# Substitutions in a minibinder against bacterial ribosomal protein uS8

Target, small ribosomal subunit protein uS8: MENSIIDLVIRIKNGYMAKKEIIESPHSKYKEAILKKLMNLKFIESYSVKGKIKKNIIINLSYEEGNPAITDVKIFSKPGMRLYISYKNLKPVLSGFGYSVLSTSKGIMTDREAKKAKLGGELLFSFW

Starting binder: EEELSPEELEDNFEDMLRDAAYERAAGESVADIRKFFEGFVRSSPMFRRFLPRLRAELAKLEQ

Nothing was measured in a lab: every structure and effect described here was predicted by computer.

## Mutant 1

The binder substitutions p.Asp15Ile and p.Asp19Ala were predicted to be strongly deleterious. In the binder's first helix, Asp15 had hydrogen-bonded to target Asn89, and Asp19 to target Tyr84 and Ser86. Neither new side chain can form such bonds, which may explain why the mutant could not be placed reliably.

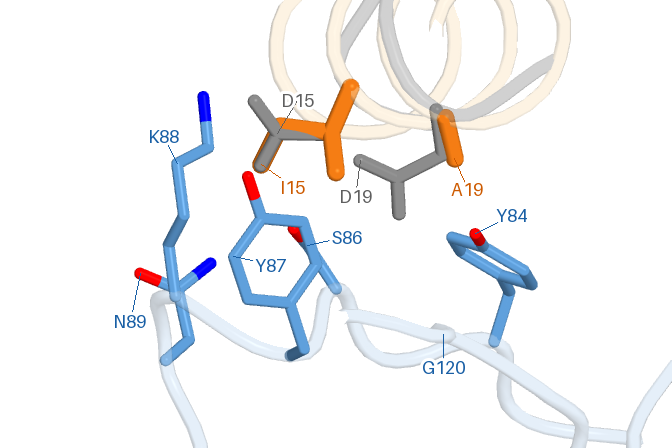
Substitutions p.Asp15Ile and p.Asp19Ala overlaid on the parent pose, with old side chains gray, new ones orange, and target residues, including Tyr84, Ser86 and Asn89, blue. These views use one predicted model apiece and draw its polar contacts as dashes; only those that persist from model to model count as bonds in the text.

## Mutant 2

For p.Phe36Ile with p.Phe37Ser, the predicted effect was strongly negative. In the binder's second helix, Phe36 had covered target Ser103, Thr104, Ser105 and Gly121, while Phe37 rested against target Tyr84. No dependable binding arrangement emerged, plausibly because the smaller side chains buried too little surface.

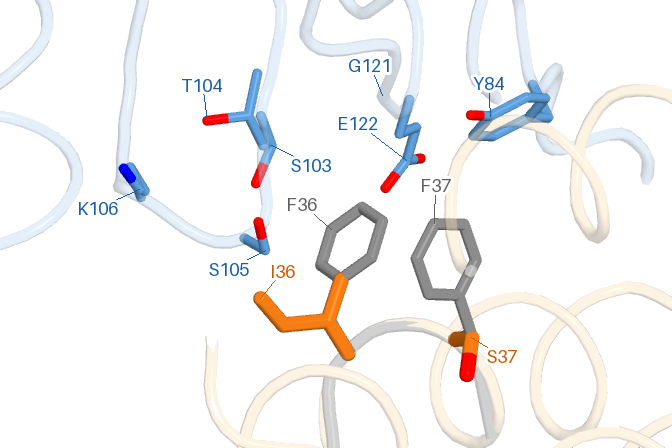
Substitutions p.Phe36Ile and p.Phe37Ser on the parent pose, near target Tyr84 and Ser103 to Lys106.

## Mutant 3

Together, p.Glu3Val and p.Asp19Leu were predicted to be highly deleterious. Binder Glu3 had only grazed target Met81, so the loss of Asp19's hydrogen bonds was the likelier cause. The mutant's own contacts were too uncertain to interpret.

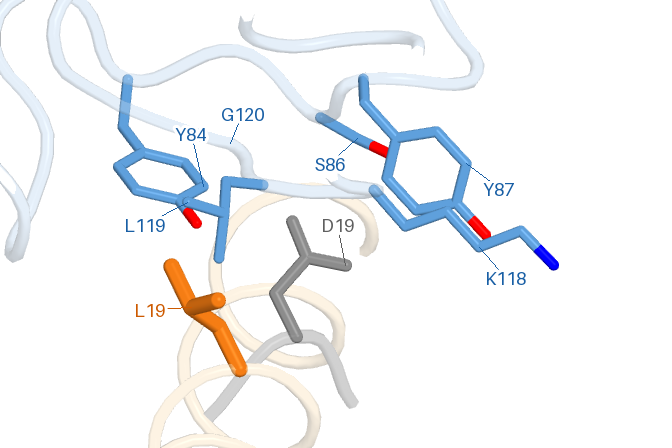
Substitution p.Asp19Leu beside target Tyr84, Ser86 and Tyr87.

## Mutant 4

The pair p.Glu1Gln and p.Phe47Tyr had a positive predicted effect, and this mutant became the parent sequence, the baseline for subsequent comparison. In the binder's third helix, Phe47 had only brushed target Arg82, whereas tyrosine, with its added hydroxyl, hydrogen-bonded to the backbone of target Tyr84. Binder residue 1 made no consistent contact in either form. The new bond was thus a plausible explanation, though neither substitution was tested alone.

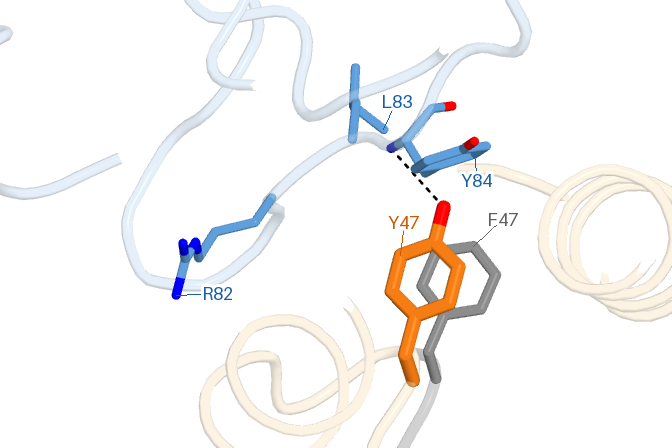
Substitution p.Phe47Tyr beside target Arg82, Leu83 and Tyr84.

## Mutant 5

Combining p.Tyr22Glu with p.Glu28Asp was predicted to be beneficial, and both were kept. Binder Tyr22 had scarcely reached target Tyr87 and Lys88; glutamate hydrogen-bonded to the first and formed a salt bridge with the second. In the binder's nearby loop, the shorter Asp28 retained a salt bridge to target Lys106 but no longer lay against it. The added charge pair probably helped.

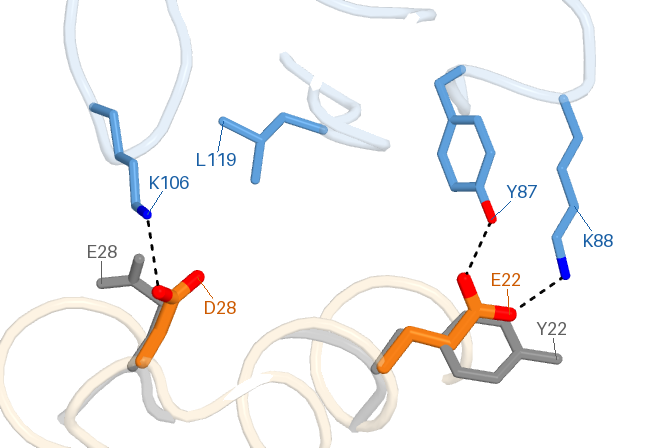
Substitutions p.Tyr22Glu and p.Glu28Asp with target Tyr87, Lys88 and Lys106.

## Mutant 6

On its own, p.Asp19Asn had a strongly negative predicted effect. Binder Asp19 had nestled against target Tyr84, Ser86 and Tyr87, and the mutant yielded no trustworthy complex. Asparagine is similar in size but replaces one oxygen with a hydrogen-bond donor and loses the charge, suggesting that this site needed the carboxylate itself.

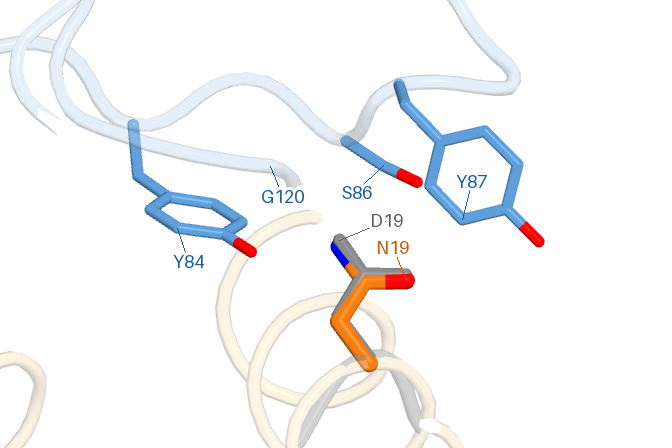
Substitution p.Asp19Asn on the parent pose, near target Tyr84, Ser86 and Tyr87.

## Mutant 7

The substitutions p.Phe36Asn and p.Phe40Asp were predicted to be severely deleterious. Binder Phe40 had lain across target Arg82, Leu83, Tyr84 and Glu122, one helical turn from binder Phe36. The mutant's placement was unresolved. Losing both rings presumably removed much hydrophobic packing, and aspartate may also have repelled target Glu122.

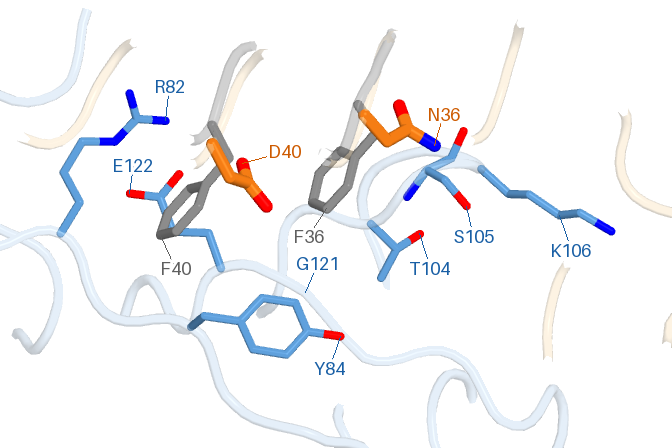
Substitutions p.Phe36Asn and p.Phe40Asp on the parent pose, near target Arg82, Tyr84, Ser105 and Glu122.

## Mutant 8

With p.Asn12Ala and p.Glu23Met, the predicted effect was negative. Binder Asn12 had hydrogen-bonded to the backbone of target Tyr84, and binder Glu23 to target Ser105. Their replacements touched those residues without hydrogen bonding. The binder also shifted, losing its bonds from Asp15 to target Asn89 and from Asp19 to target Ser86. New contacts nearer its N-terminus apparently did not compensate.

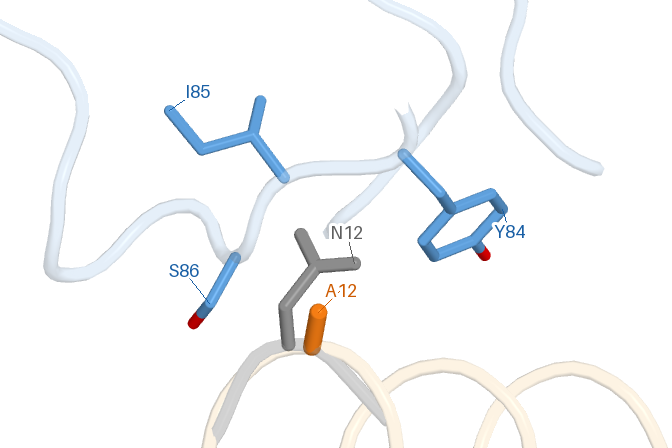
Substitution p.Asn12Ala near target Tyr84, Ile85 and Ser86, with the parent overlaid on the mutant's pose.

## Mutant 9

Pairing p.Asp28Asn with p.Phe36Leu gave a strongly negative predicted effect. Binder residue 28 gave up its salt bridge to target Lys106, although it touched that lysine and hydrogen-bonded to target Ser105. Binder Leu36 reached target Thr104 and Ser105 but missed Ser103 and Gly121. Lost charge, reduced coverage or both could have been responsible.

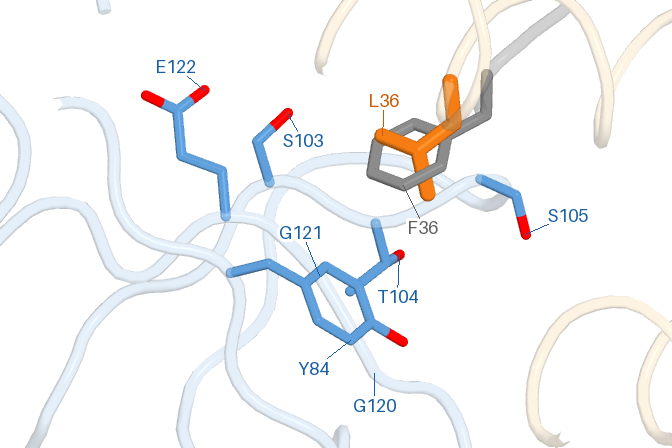
Substitution p.Phe36Leu beside target Ser103, Thr104, Ser105 and Gly121.

## Mutant 10

The combination of p.Glu3Ile and p.Asp19Leu was predicted to be strongly deleterious. Binder Glu3 had leaned on target Met81, but the mutant had no reliable pose for comparison. As in mutant 3, the likelier problem was leucine's inability to hydrogen-bond to target Tyr84 and Ser86.

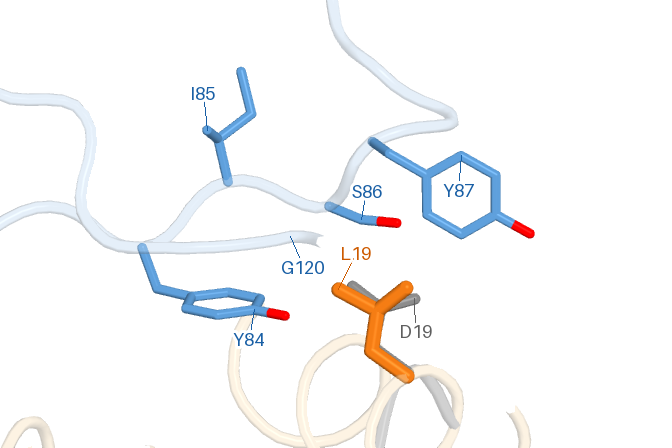
Substitution p.Asp19Leu on the parent pose, near target Tyr84, Ser86 and Tyr87.

## Mutant 11

The single substitution p.Glu3Pro was predicted to be beneficial and entered the parent sequence. Like glutamate, proline rested on target Met81; its rigid, nonpolar ring may have suited methionine better or steadied the binder's N-terminal loop. Elsewhere, binder Tyr47 recovered its bond to the target Tyr84 backbone, which had lapsed in the parent, and binder Phe40 lost contact with target Leu83.

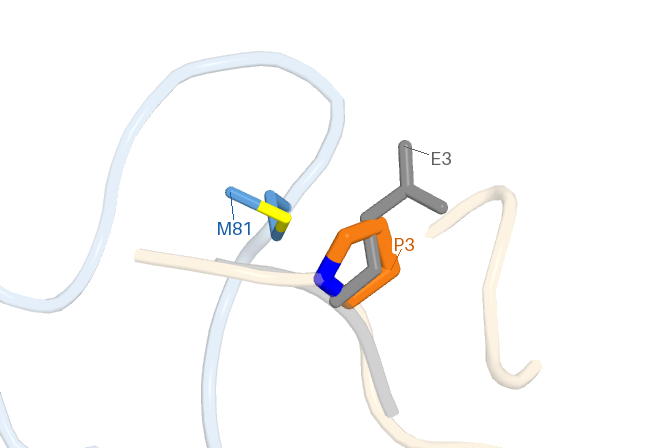
Substitution p.Glu3Pro beside target Met81.

## Mutant 12

For p.Asp15Pro with p.Phe37Ser, the predicted effect was strongly negative. Binder residue 15 exchanged its contacts with target Ser86 and Asn89 for one with Tyr84, while binder Ser37 made no lasting contact. Proline may also have strained the first helix, since it lacks a backbone amide hydrogen.

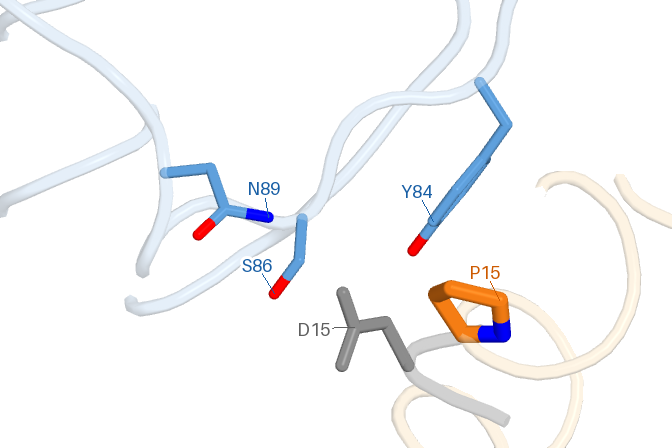
Substitution p.Asp15Pro with target Tyr84, Ser86 and Asn89.

## Mutant 13

Introducing p.Glu2Met and p.Arg18Glu had a positive predicted effect, and both were carried forward. In the parent sequence, Arg18 had put a positive charge near target Lys88; glutamate turned that likely repulsion into a salt bridge. Binder residue 2 merely lost a glancing contact with target Met81, so the charge reversal was the more probable contributor.

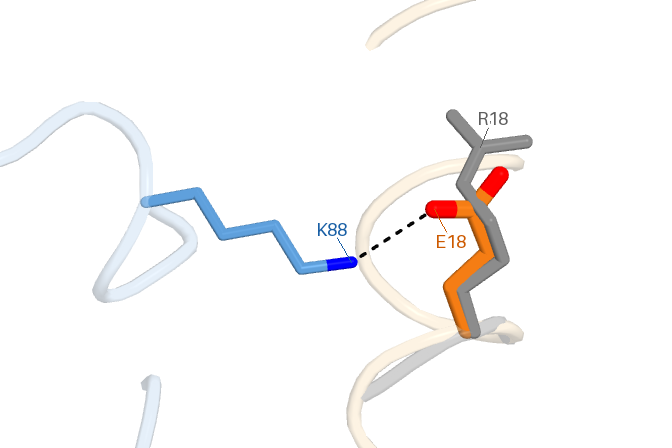
Substitution p.Arg18Glu beside target Lys88.

## Mutant 14

By itself, p.Phe36Asp was predicted to be highly deleterious. Of the target patch that phenylalanine had covered, aspartate reached only Ser105, and binder Glu23 lost its hydrogen bond to that serine. Together with the isoleucine, asparagine and leucine mutants, this suggested a need for a broad, flat ring.

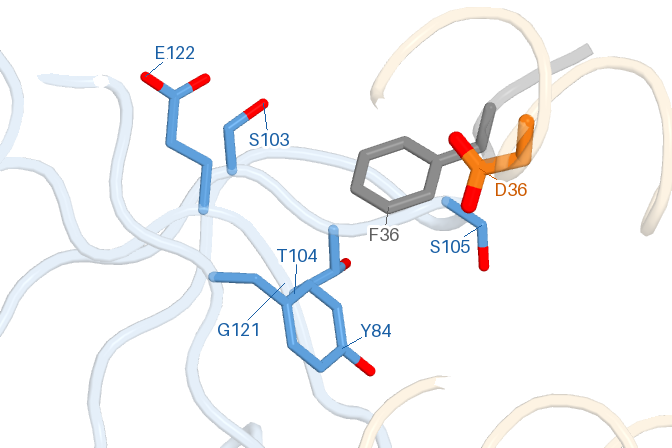
Substitution p.Phe36Asp beside target Ser103, Thr104, Ser105 and Gly121.

## Mutant 15

The predicted effect of p.Pro3Ala with p.Phe37Val was strongly negative. Binder Ala3 hardly reached target Met81, and Val37 lost the contact that phenylalanine had made with target Tyr84. Binder Tyr47 also stopped resting against that tyrosine. Both replacements were smaller, so looser packing at either site could have contributed.

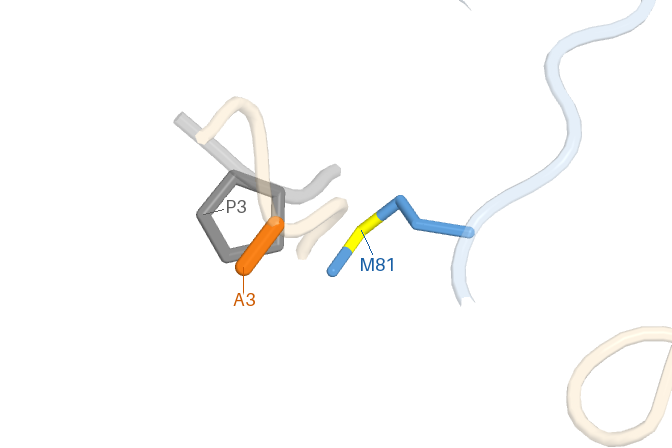
Substitution p.Pro3Ala beside target Met81.

## Mutant 16

Together, p.Phe37Met and p.Met46Ile were predicted to be deleterious. Binder Ile46 preserved the contact with target Met81, but binder Met37 only skimmed target Tyr84. A flexible chain may have replaced the ring poorly, although position 37 was never changed alone.

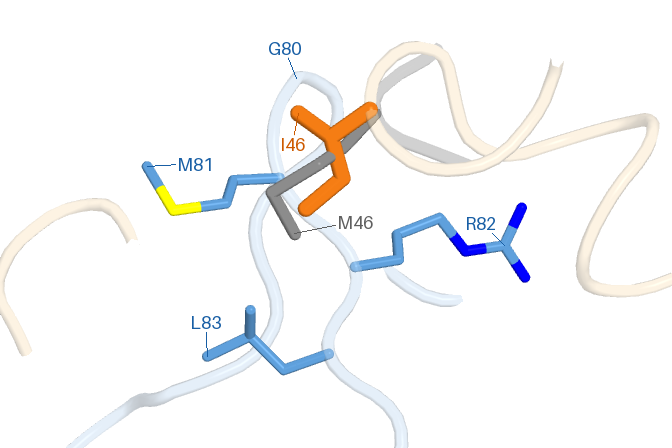
Substitution p.Met46Ile beside target Gly80, Met81 and Arg82.

## What the predictions favor

Mutant 13 was the best overall, with a predicted interface far better than the starting binder's. It carried p.Glu1Gln, p.Glu2Met, p.Glu3Pro, p.Arg18Glu, p.Tyr22Glu, p.Glu28Asp and p.Phe47Tyr.

Final binder: QMPLSPEELEDNFEDMLEDAAEERAAGDSVADIRKFFEGFVRSSPMYRRFLPRLRAELAKLEQ

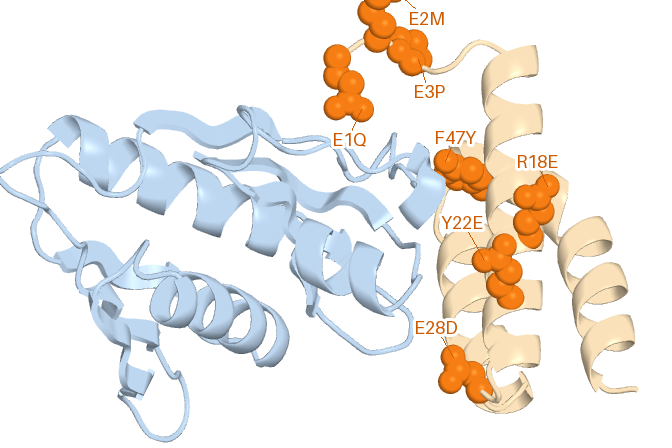
The final complex, with the target pale blue, the binder pale orange, and side chains that differ from the start as orange spheres.

The predictions favored a polar, largely acidic face on the binder's first helix. Asp19, bonded to target Tyr84 and Ser86, was the clearest requirement. Binder Asn12, Asp15 and Glu23 added hydrogen bonds to the target's Tyr84 backbone, Asn89 and Ser105, respectively. Acids also suited the target's lysines, with binder Glu18 and Glu22 facing Lys88 and binder Asp28 facing Lys106.

On the second helix, they favored aromatic rings: Phe36 over target Ser103 to Ser105 and Gly121, and Phe37 and Phe40 against target Tyr84. Binder Tyr47 supplied another bond to that tyrosine's backbone, while nonpolar Pro3 and Met46 met target Met81.

The changes to avoid, according to these predictions, were replacing binder Asp19 even with asparagine, trading the second helix's interface rings for smaller or flexible side chains, making the first helix's hydrogen-bonding residues nonpolar, and leaving a positive charge beside target Lys88.